A tryptophan on a loop, flanked by a short strand and a helix, is the landmark of the site we are looking at. It belongs to our target, a kinase from Pseudomonadota.

Here is the target: MLIVFTGLPGTGKTTLASRLARELGAVYLRLDVIEQAIRESGIAADVGTSGYRVANGLALGNLRLGHRVVVDCVNPVAESRQAWAQVAADAGARLCDVRVICSDAAEHRRRVETRQGDIPGLVPPTWASVQRHAFDPWDSPPFTVDTAWLTVDAALEAIRTHLSLPA

And here is our starting design, an 81-residue helical minibinder: RRARRRFLRAFRRAYRRLQRMRRRGEDPEEFIDAAADNLEAILRRFGLDDLLDEFRDYFRNGRTLESFEDFFRFLRRRFRR

Predicted structure:
């Protein structure tokens, strides 16, 4: 099973994804960590698609070993979404997309502006940069949780049910 | 009992959010669809089968503001509020 978390910084996506991965004993792939390591290497001025390419390769290998994989990423464009679908297909694994939003703009801004980074060297995004994220429309939006009204525990319960996970 | 209380709290939070969106003139359609999916999933997870059946009945003919309001009134009658 490949579980792909999609969402903007400040939505609570990482909290949900990391807790679910821990509960499942799943391989946890966080794009921010991968991309920061690539930036710090100095190989290129711009990471481009390299972080997603690394994450795609790691996900495929771990799925083929029989592991569940949880991906924590922004996933803003059709190309990255299609790449995750291809990874799942190549592994013969089920693809499960989970979109995380915060529909309360004031609360979302507050979270972005007050969050302390947990990745050494990564500069936290500004509210302006979060708002400028270009998201391709979904033809059919995936299962979505909204942290404006769902607590972390309630959101995880909804996600577990949607994924058909045992209690 | 504990599971029912957790569901009722989640429903009230969704309903308050929906009412706030109404007062601000925001389009609730996407919120209603996502919230109904989440609330149904929570009811299934907690094994609240009677409430799940009622929830499905109230939302059978569409996921609308009216469906949420009608279900809110049902919950008040059922739980004396």
């Amino acid at each position: 099973m490949l579980i792909v978390f999609t969402g903007l910084p400040g939505t609570g996506k990482t909290t949900l994804a990391s807790r679910l991965a821990r509960e499942l004993g799943a391989v946890y792939l966080r794009l921010d960590v991968i991309e920061q390591a690539i930036r710090e290497s100095g190989i290129a001025a711009d990471v481009g698609t390299s972080g997603y390419r690394v994450a795609n390769g790691l996900a495929l290998g771990n799925l083929r070993l029989g592991h569940r994989v949880v991906v924590d990423c922004v996933n803003p464009v059709a190309e990255s979404r299609q790449a995750w679908a291809q990874v799942a297909a190549d592994a013969g694994a089920r693809l499960c997309d989970v979109r995380v939003i915060c529909s309360d703009a004031a609360e979302h801004r507050r979270r972005v502006e007050t969050r302390q980074g947990d990745i050494p060297g990564l500069v936290p995004p500004t509210w302006a940069s979060v708002q400028r994220h270009a998201f391709d429309p979904w033809d059919s939006p995936p299962f979505t949780v909204d942290t404006a009204w769902l607590t972390v525990d309630a959101a995880l319960e909804a996600i577990r049910t949607h994924l058909s996970l045992p209690a | 009992r504990r599971a029912r209380r957790r569901f009722l709290r989640a429903f009230r939070r969704a309903y308050r959010r929906l009412q706030r969106m109404r007062r601000r003139g925001e389009d609730p359609e996407e919120f209603i669809d996502a919230a109904a999916d989440n609330l149904e999933a929570i009811l299934r997870r907690f094994g609240l089968d009677d409430l799940l059946d009622e929830f499905r009945d109230y939302f059978r003919n569409g996921r609308t503001l009216e469906s949420f309001e009608d279900f809110f009134r049902f919950l008040r009658r059922r739980f004396r509020r």

Every structure and every effect on binding here is computed, not measured.

The binder's first two helices close around that tryptophan, the target's Trp149. Helix 1 also reaches target Ser103 and Asp104, while helix 2 runs from target Arg99, past the strand at Thr144, to the helix carrying Glu157 and Ala158. Throughout, residues numbered 99 and above are the target's, and lower numbers are the binder's.

We begin with F46W, on helix 2, and predicted affinity is similar to that of the start. Phenylalanine rests against the target's Glu157, and tryptophan does the same. The larger ring finds no new partner, and we keep Phe46.

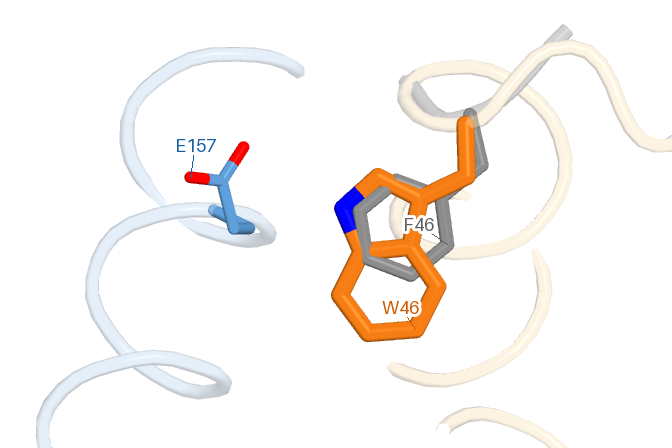
F46W beside target Glu157, with the old side chain in gray, the new one in orange and the target in blue. The close-ups each come from a single predicted structure, whose polar contacts are dashed; the description keeps to bonds found in a majority of the models.

Candidate N38S, in the middle of helix 2, behaves as an improved binder in the model. Serine keeps asparagine's hydrogen bond to the Thr144 backbone and still touches Trp149, but lets go of Val145 and Leu150. Elsewhere, binder Asp37 meets Phe143, and Arg17 loses some contact with Ser103. These contacts don't readily explain the gain. Ser38 is carried forward.

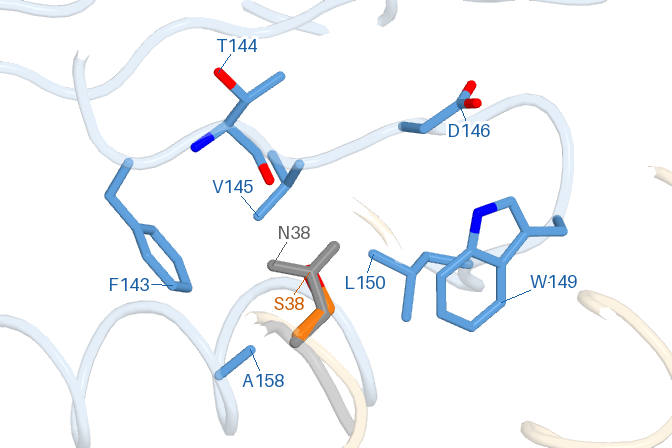
N38S, with target Thr144, Val145, Trp149 and Leu150.

At the same position, the predicted consequence of S38Y is stronger binding. Tyrosine gives up the backbone hydrogen bond and lies against Trp149, Leu150 and Ala158. Covering that nonpolar patch plausibly outweighs the lost bond, though the whole binder also shifts, bringing its Asp33 into a salt bridge with Arg99. We adopt Tyr38.

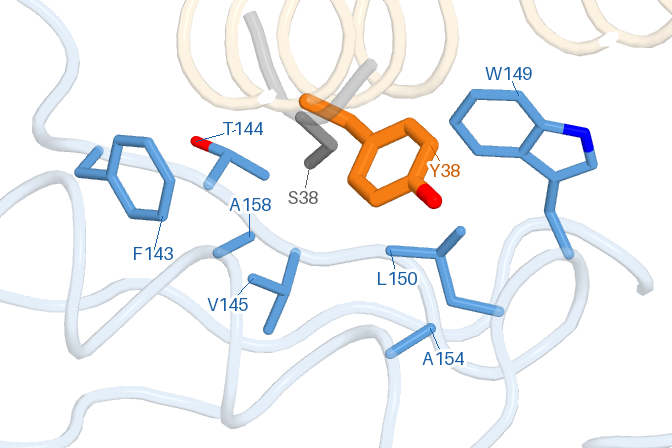
S38Y, with target Thr144, Trp149, Leu150 and Ala158.

Now take A14E, R17L and E30D together: predicted affinity is far lower than for the best design so far. Binder Ala14 and Arg17 had flanked Trp149, with Arg17 hydrogen-bonding to Ser103, and Glu30 had paired with Arg99. The candidate can't be placed reliably on the target. A charge pressed against the tryptophan is one suspect, but we can't separate the substitutions, and we keep none.

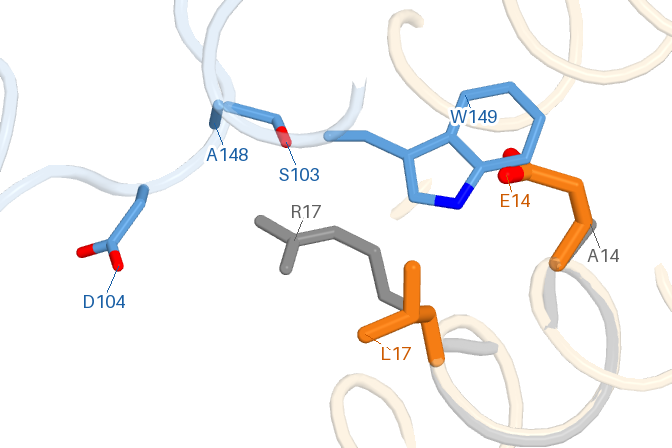
R17L and A14E laid onto the earlier design's pose, near target Ser103, Asp104 and Trp149.

The candidate with E30T, A34H and R44T is modelled as a severely compromised binder. These positions span helix 2, where Glu30 had met Arg99, Ala34 had sat against the strand from Thr144 to Asp146, and Arg44 had bonded to the Thr161 backbone. No trustworthy complex emerges, so lost polar contacts and crowding at the strand remain guesses. We discard it.

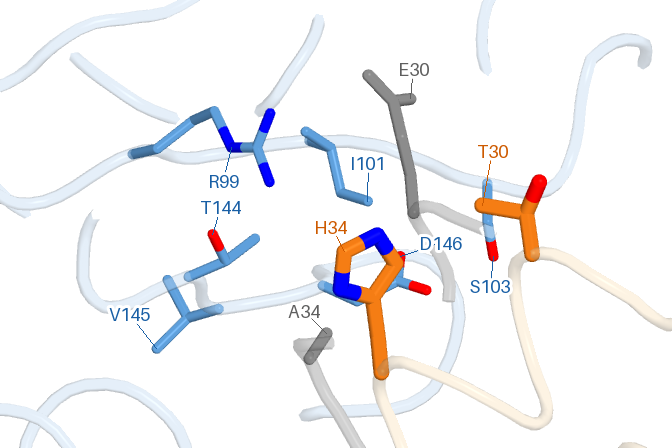
A34H and E30T, with target Arg99, Ile101 and the strand from Thr144 to Asp146.

The expected consequence of R13V, A14L and A35Y is greatly weakened binding. All the original residues touch Trp149, and Arg13 also hydrogen-bonds to its backbone. The new arrangement is uncertain, but replacing close-fitting alanines with bulky side chains may leave the tryptophan no room. The originals stay.

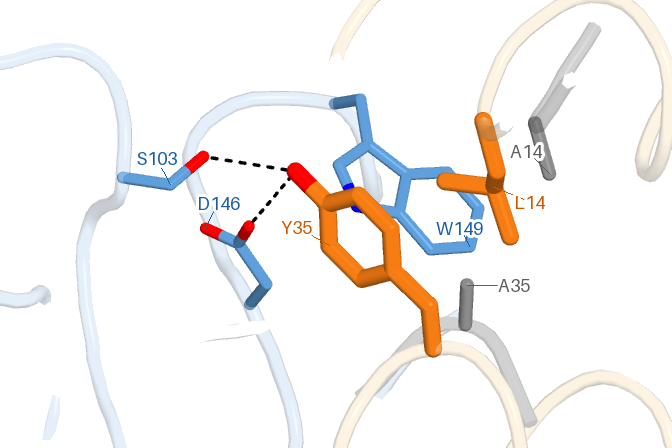
A35Y and A14L, with target Ser103, Asp146 and Trp149.

With D37Y alone, computed affinity is far lower. The binder's aspartate had touched Phe143 and hydrogen-bonded to the Thr144 backbone. Tyrosine might look like a good neighbour for a phenylalanine, yet the model finds no convincing fit. Perhaps this strand edge accommodates only a short polar side chain. We retain Asp37.

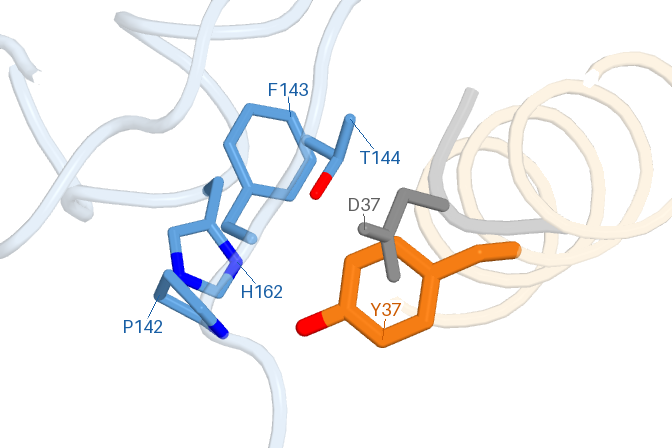
D37Y, with target Pro142, Phe143, Thr144 and His162.

Combining D33I, D37N and F46R gives a better predicted binder. Ile33 trades the salt bridge with Arg99 for nonpolar contact with Pro141. Asn37, close to aspartate in shape, keeps both Phe143 and the Thr144 hydrogen bond. Position 46 has no steady partner at this stage, before or after, and binder Tyr38 now reaches Ala154. We can't assign the credit, and all three go forward.

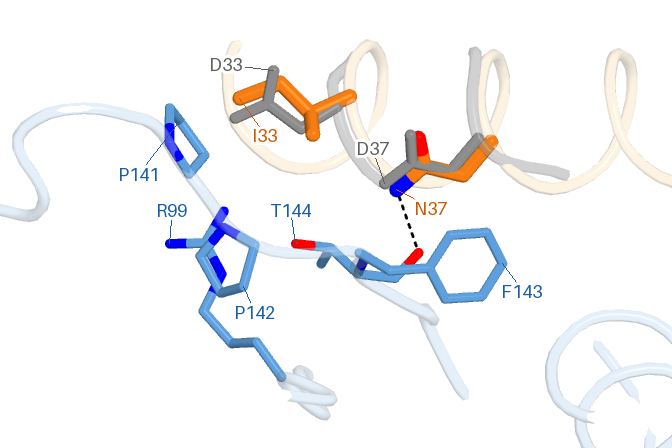
D37N and D33I, with target Arg99, Pro141, Phe143 and Thr144.

What about going back with Y38S? The predicted result is much weaker binding. Serine regains the Thr144 hydrogen bond and stays on Trp149, but leaves Leu150, Ala154 and Ala158. The binder shifts, and its Ile33 and Ala34 lose contacts too. This suggests that covering the nonpolar patch matters, and Tyr38 stays.

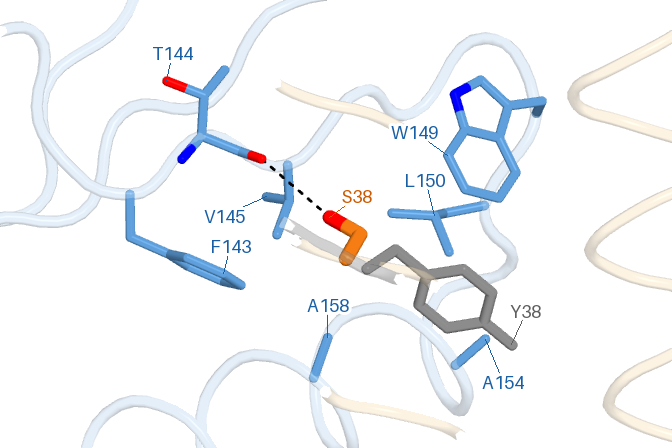
Y38S, with target Thr144, Trp149, Leu150, Ala154 and Ala158.

Next, Y38S comes with A10L and F31Q, and predicted affinity is higher than for the best design so far. Serine makes the same trade as before, but Leu10 now reaches Ala154 from helix 1, where alanine had only grazed Trp149. Gln31 gives up phenylalanine's contact with Trp149, and binder Arg17 gains a salt bridge to Asp104. Leucine may be taking over part of tyrosine's job, although its effect isn't isolated from glutamine's. We adopt all three, including a substitution that was costly alone.

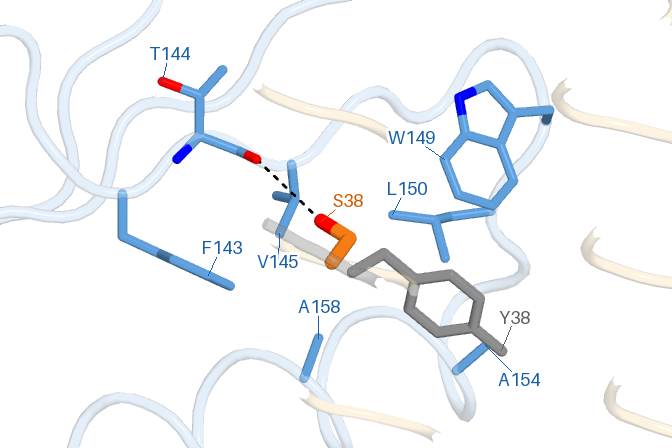
Y38S in this combination, with target Thr144, Trp149, Leu150 and Ala154.

Candidate L39V behaves as a badly compromised binder in the prediction. Leu39, on helix 2, had leaned on Trp149, and with valine there is no dependable placement. Valine is shorter and less suited to a helix, so it may miss the tryptophan or unsettle the binder's fold. We keep leucine.

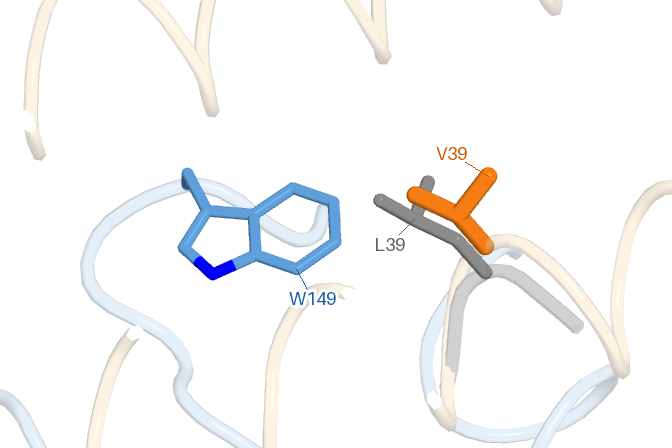
L39V beside target Trp149.

The computed consequence of R13N, R44Q and R46M is roughly preserved binding. Asn13 loses the hydrogen bond to the Trp149 backbone, Gln44 still touches Thr161, and Met46 drops the salt bridge that Arg46 has by now formed with Glu157. Binder Arg6 picks up Glu157 instead, and new hydrogen bonds reach Thr161, which may compensate. The best design so far is unchanged.

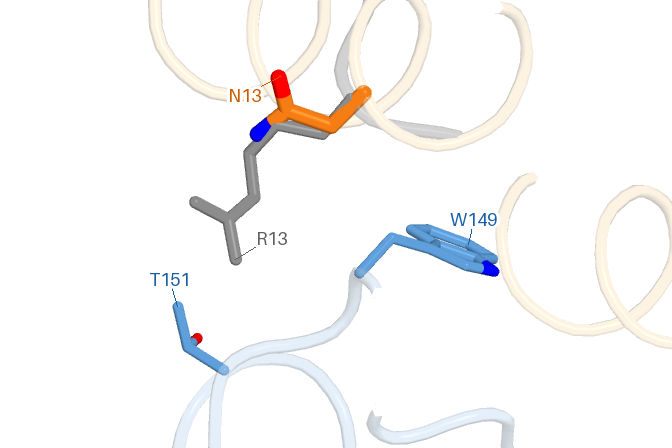
R13N, with target Trp149 and Thr151.

For R17N, S38K and I42W, expected affinity is far lower. Arg17 had paired with Asp104, Ser38 had bonded to Thr144, and Ile42 had fitted against Ala154 and Ala158. Without a reliable complex, we can only suspect that lysine's charge and tryptophan's bulk suit this snug, nonpolar region poorly. None is kept.

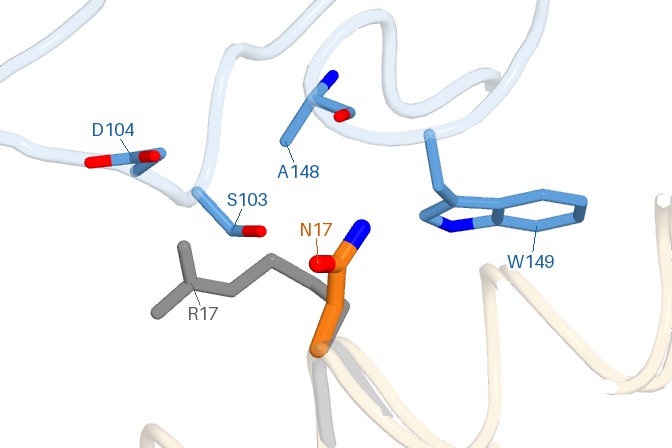
R17N laid onto the earlier design's pose, with target Ser103, Asp104, Ala148 and Trp149.

The candidate carrying R17H and D70R is modelled as an improved binder. Histidine exchanges the Asp104 salt bridge for a hydrogen bond to Ser103, while still lying against Asp104, Ala148 and Trp149. Binder Leu10 gains Leu150, and Asn37 loses Phe143. A compact polar ring may suit the space between these loops. Position 70, on helix 4, makes no lasting target contact either way, but could act indirectly. Both go forward.

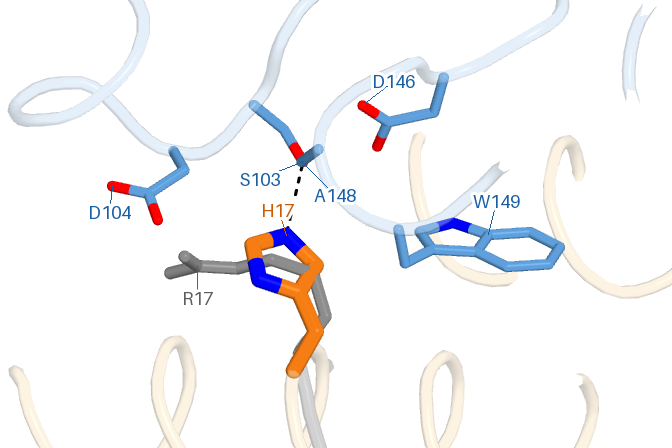
R17H, with target Ser103, Asp104, Ala148 and Trp149.

The predicted effect of A14M, P28V and E30D is weakened binding. Asp30 keeps the salt bridge to Arg99, and loop position 28 has no steady contact with either side chain. Met14 touches Trp149 as alanine did, but binder His17 and Ser38 lose their hold on it, as though the longer side chain were wedging them away. We set this candidate aside.

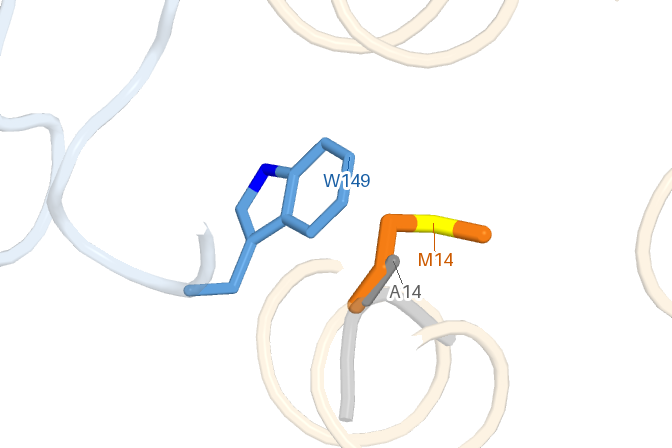
A14M beside target Trp149.

With L10Y, H17Y and M21L, all on helix 1, modelled affinity is far lower. Tyr17 actually adds hydrogen bonds to the backbone of Ser103 and Asp104. But Tyr10 keeps only Ala154, losing Trp149 and Leu150, and Leu21 hardly reaches Ser103, where methionine had rested. Binder Ile42 also comes off Ala154 and Ala158. The added bonds apparently can't pay for the lost packing, and we take none of these changes.

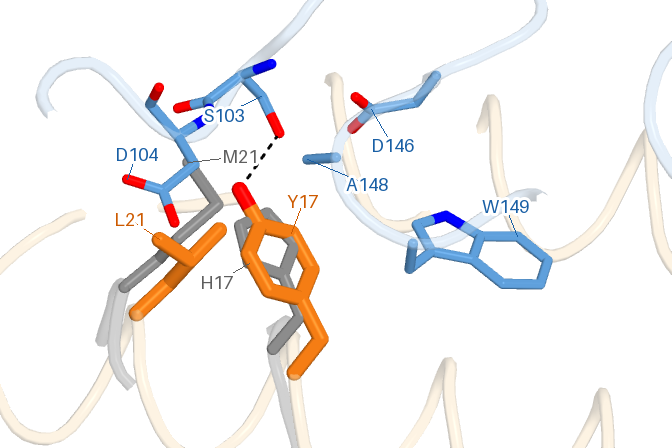
H17Y and M21L, with target Ser103, Asp104, Ala148 and Trp149.

Candidate A41E is predicted to bind about as well as the best design so far. Glutamate keeps alanine's contacts from helix 2 to Ala158 and Thr161, reaches Phe143 and hydrogen-bonds to His162. The cost of drawing a charge partly out of water may cancel those gains. Ala41 stays.

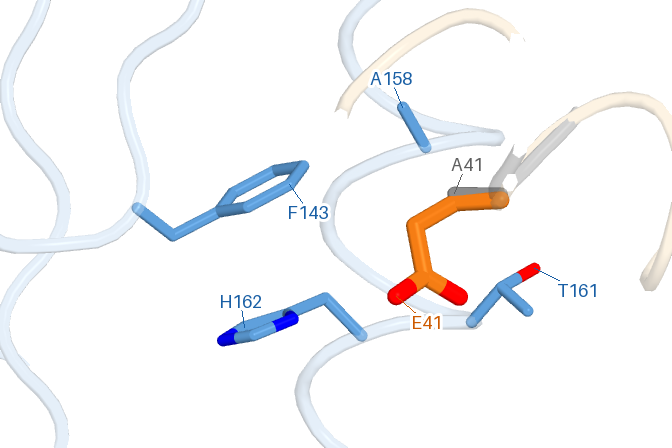
A41E, with target Phe143, Ala158, Thr161 and His162.

The overall best, then, is the design reached with R17H and D70R. It carries A10L, R17H, F31Q, D33I, D37N, N38S, F46R and D70R, and is predicted to bind far better than the start, with a confidently modelled interface.

Here is its sequence: RRARRRFLRLFRRAYRHLQRMRRRGEDPEEQIIAAANSLEAILRRRGLDDLLDEFRDYFRNGRTLESFERFFRFLRRRFRR

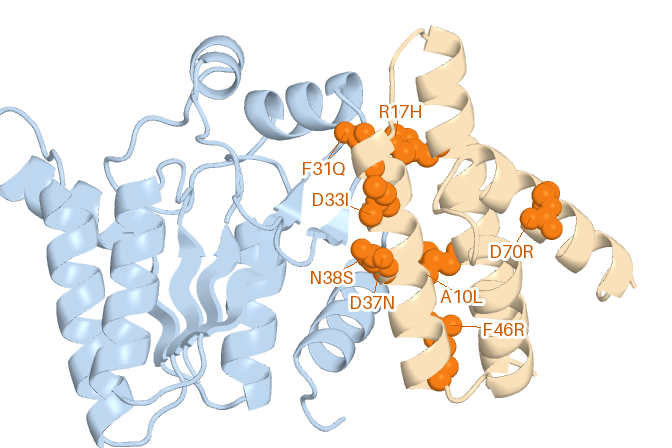
The whole final complex, with the target in pale blue, the binder in pale orange and side chains that differ from the start as orange spheres.

So what does this target want? The predictions favor a close fit around its Trp149, with small residues at binder positions 14 and 35 and leucine at 39. They favor nonpolar cover for target Leu150, Ala154 and Ala158, supplied here by binder Leu10 and Ile42. Tyrosine at 38 can cover that patch too, and serine overtakes it only in the company of Leu10 and Gln31.

Around that centre, the favored design puts histidine at 17 against the target's Ser103 loop, alanine at 34 and a short polar residue at 37 along the strand, an acid at 30 facing Arg99, and Arg45 against the target's final helix and tail. The arginines at 13, 44 and 46 appear more negotiable.

The clearest things to avoid are tyrosine at 37, valine at 39 and removing Tyr38 on its own. Bulk or charge at 14, 34 and 35, and large rings at 10 and 42, also look unfavorable, though we see them only in combinations. On this surface, the predictions favor preserving the fit around the tryptophan and its neighbouring patch over collecting extra polar contacts at the rim.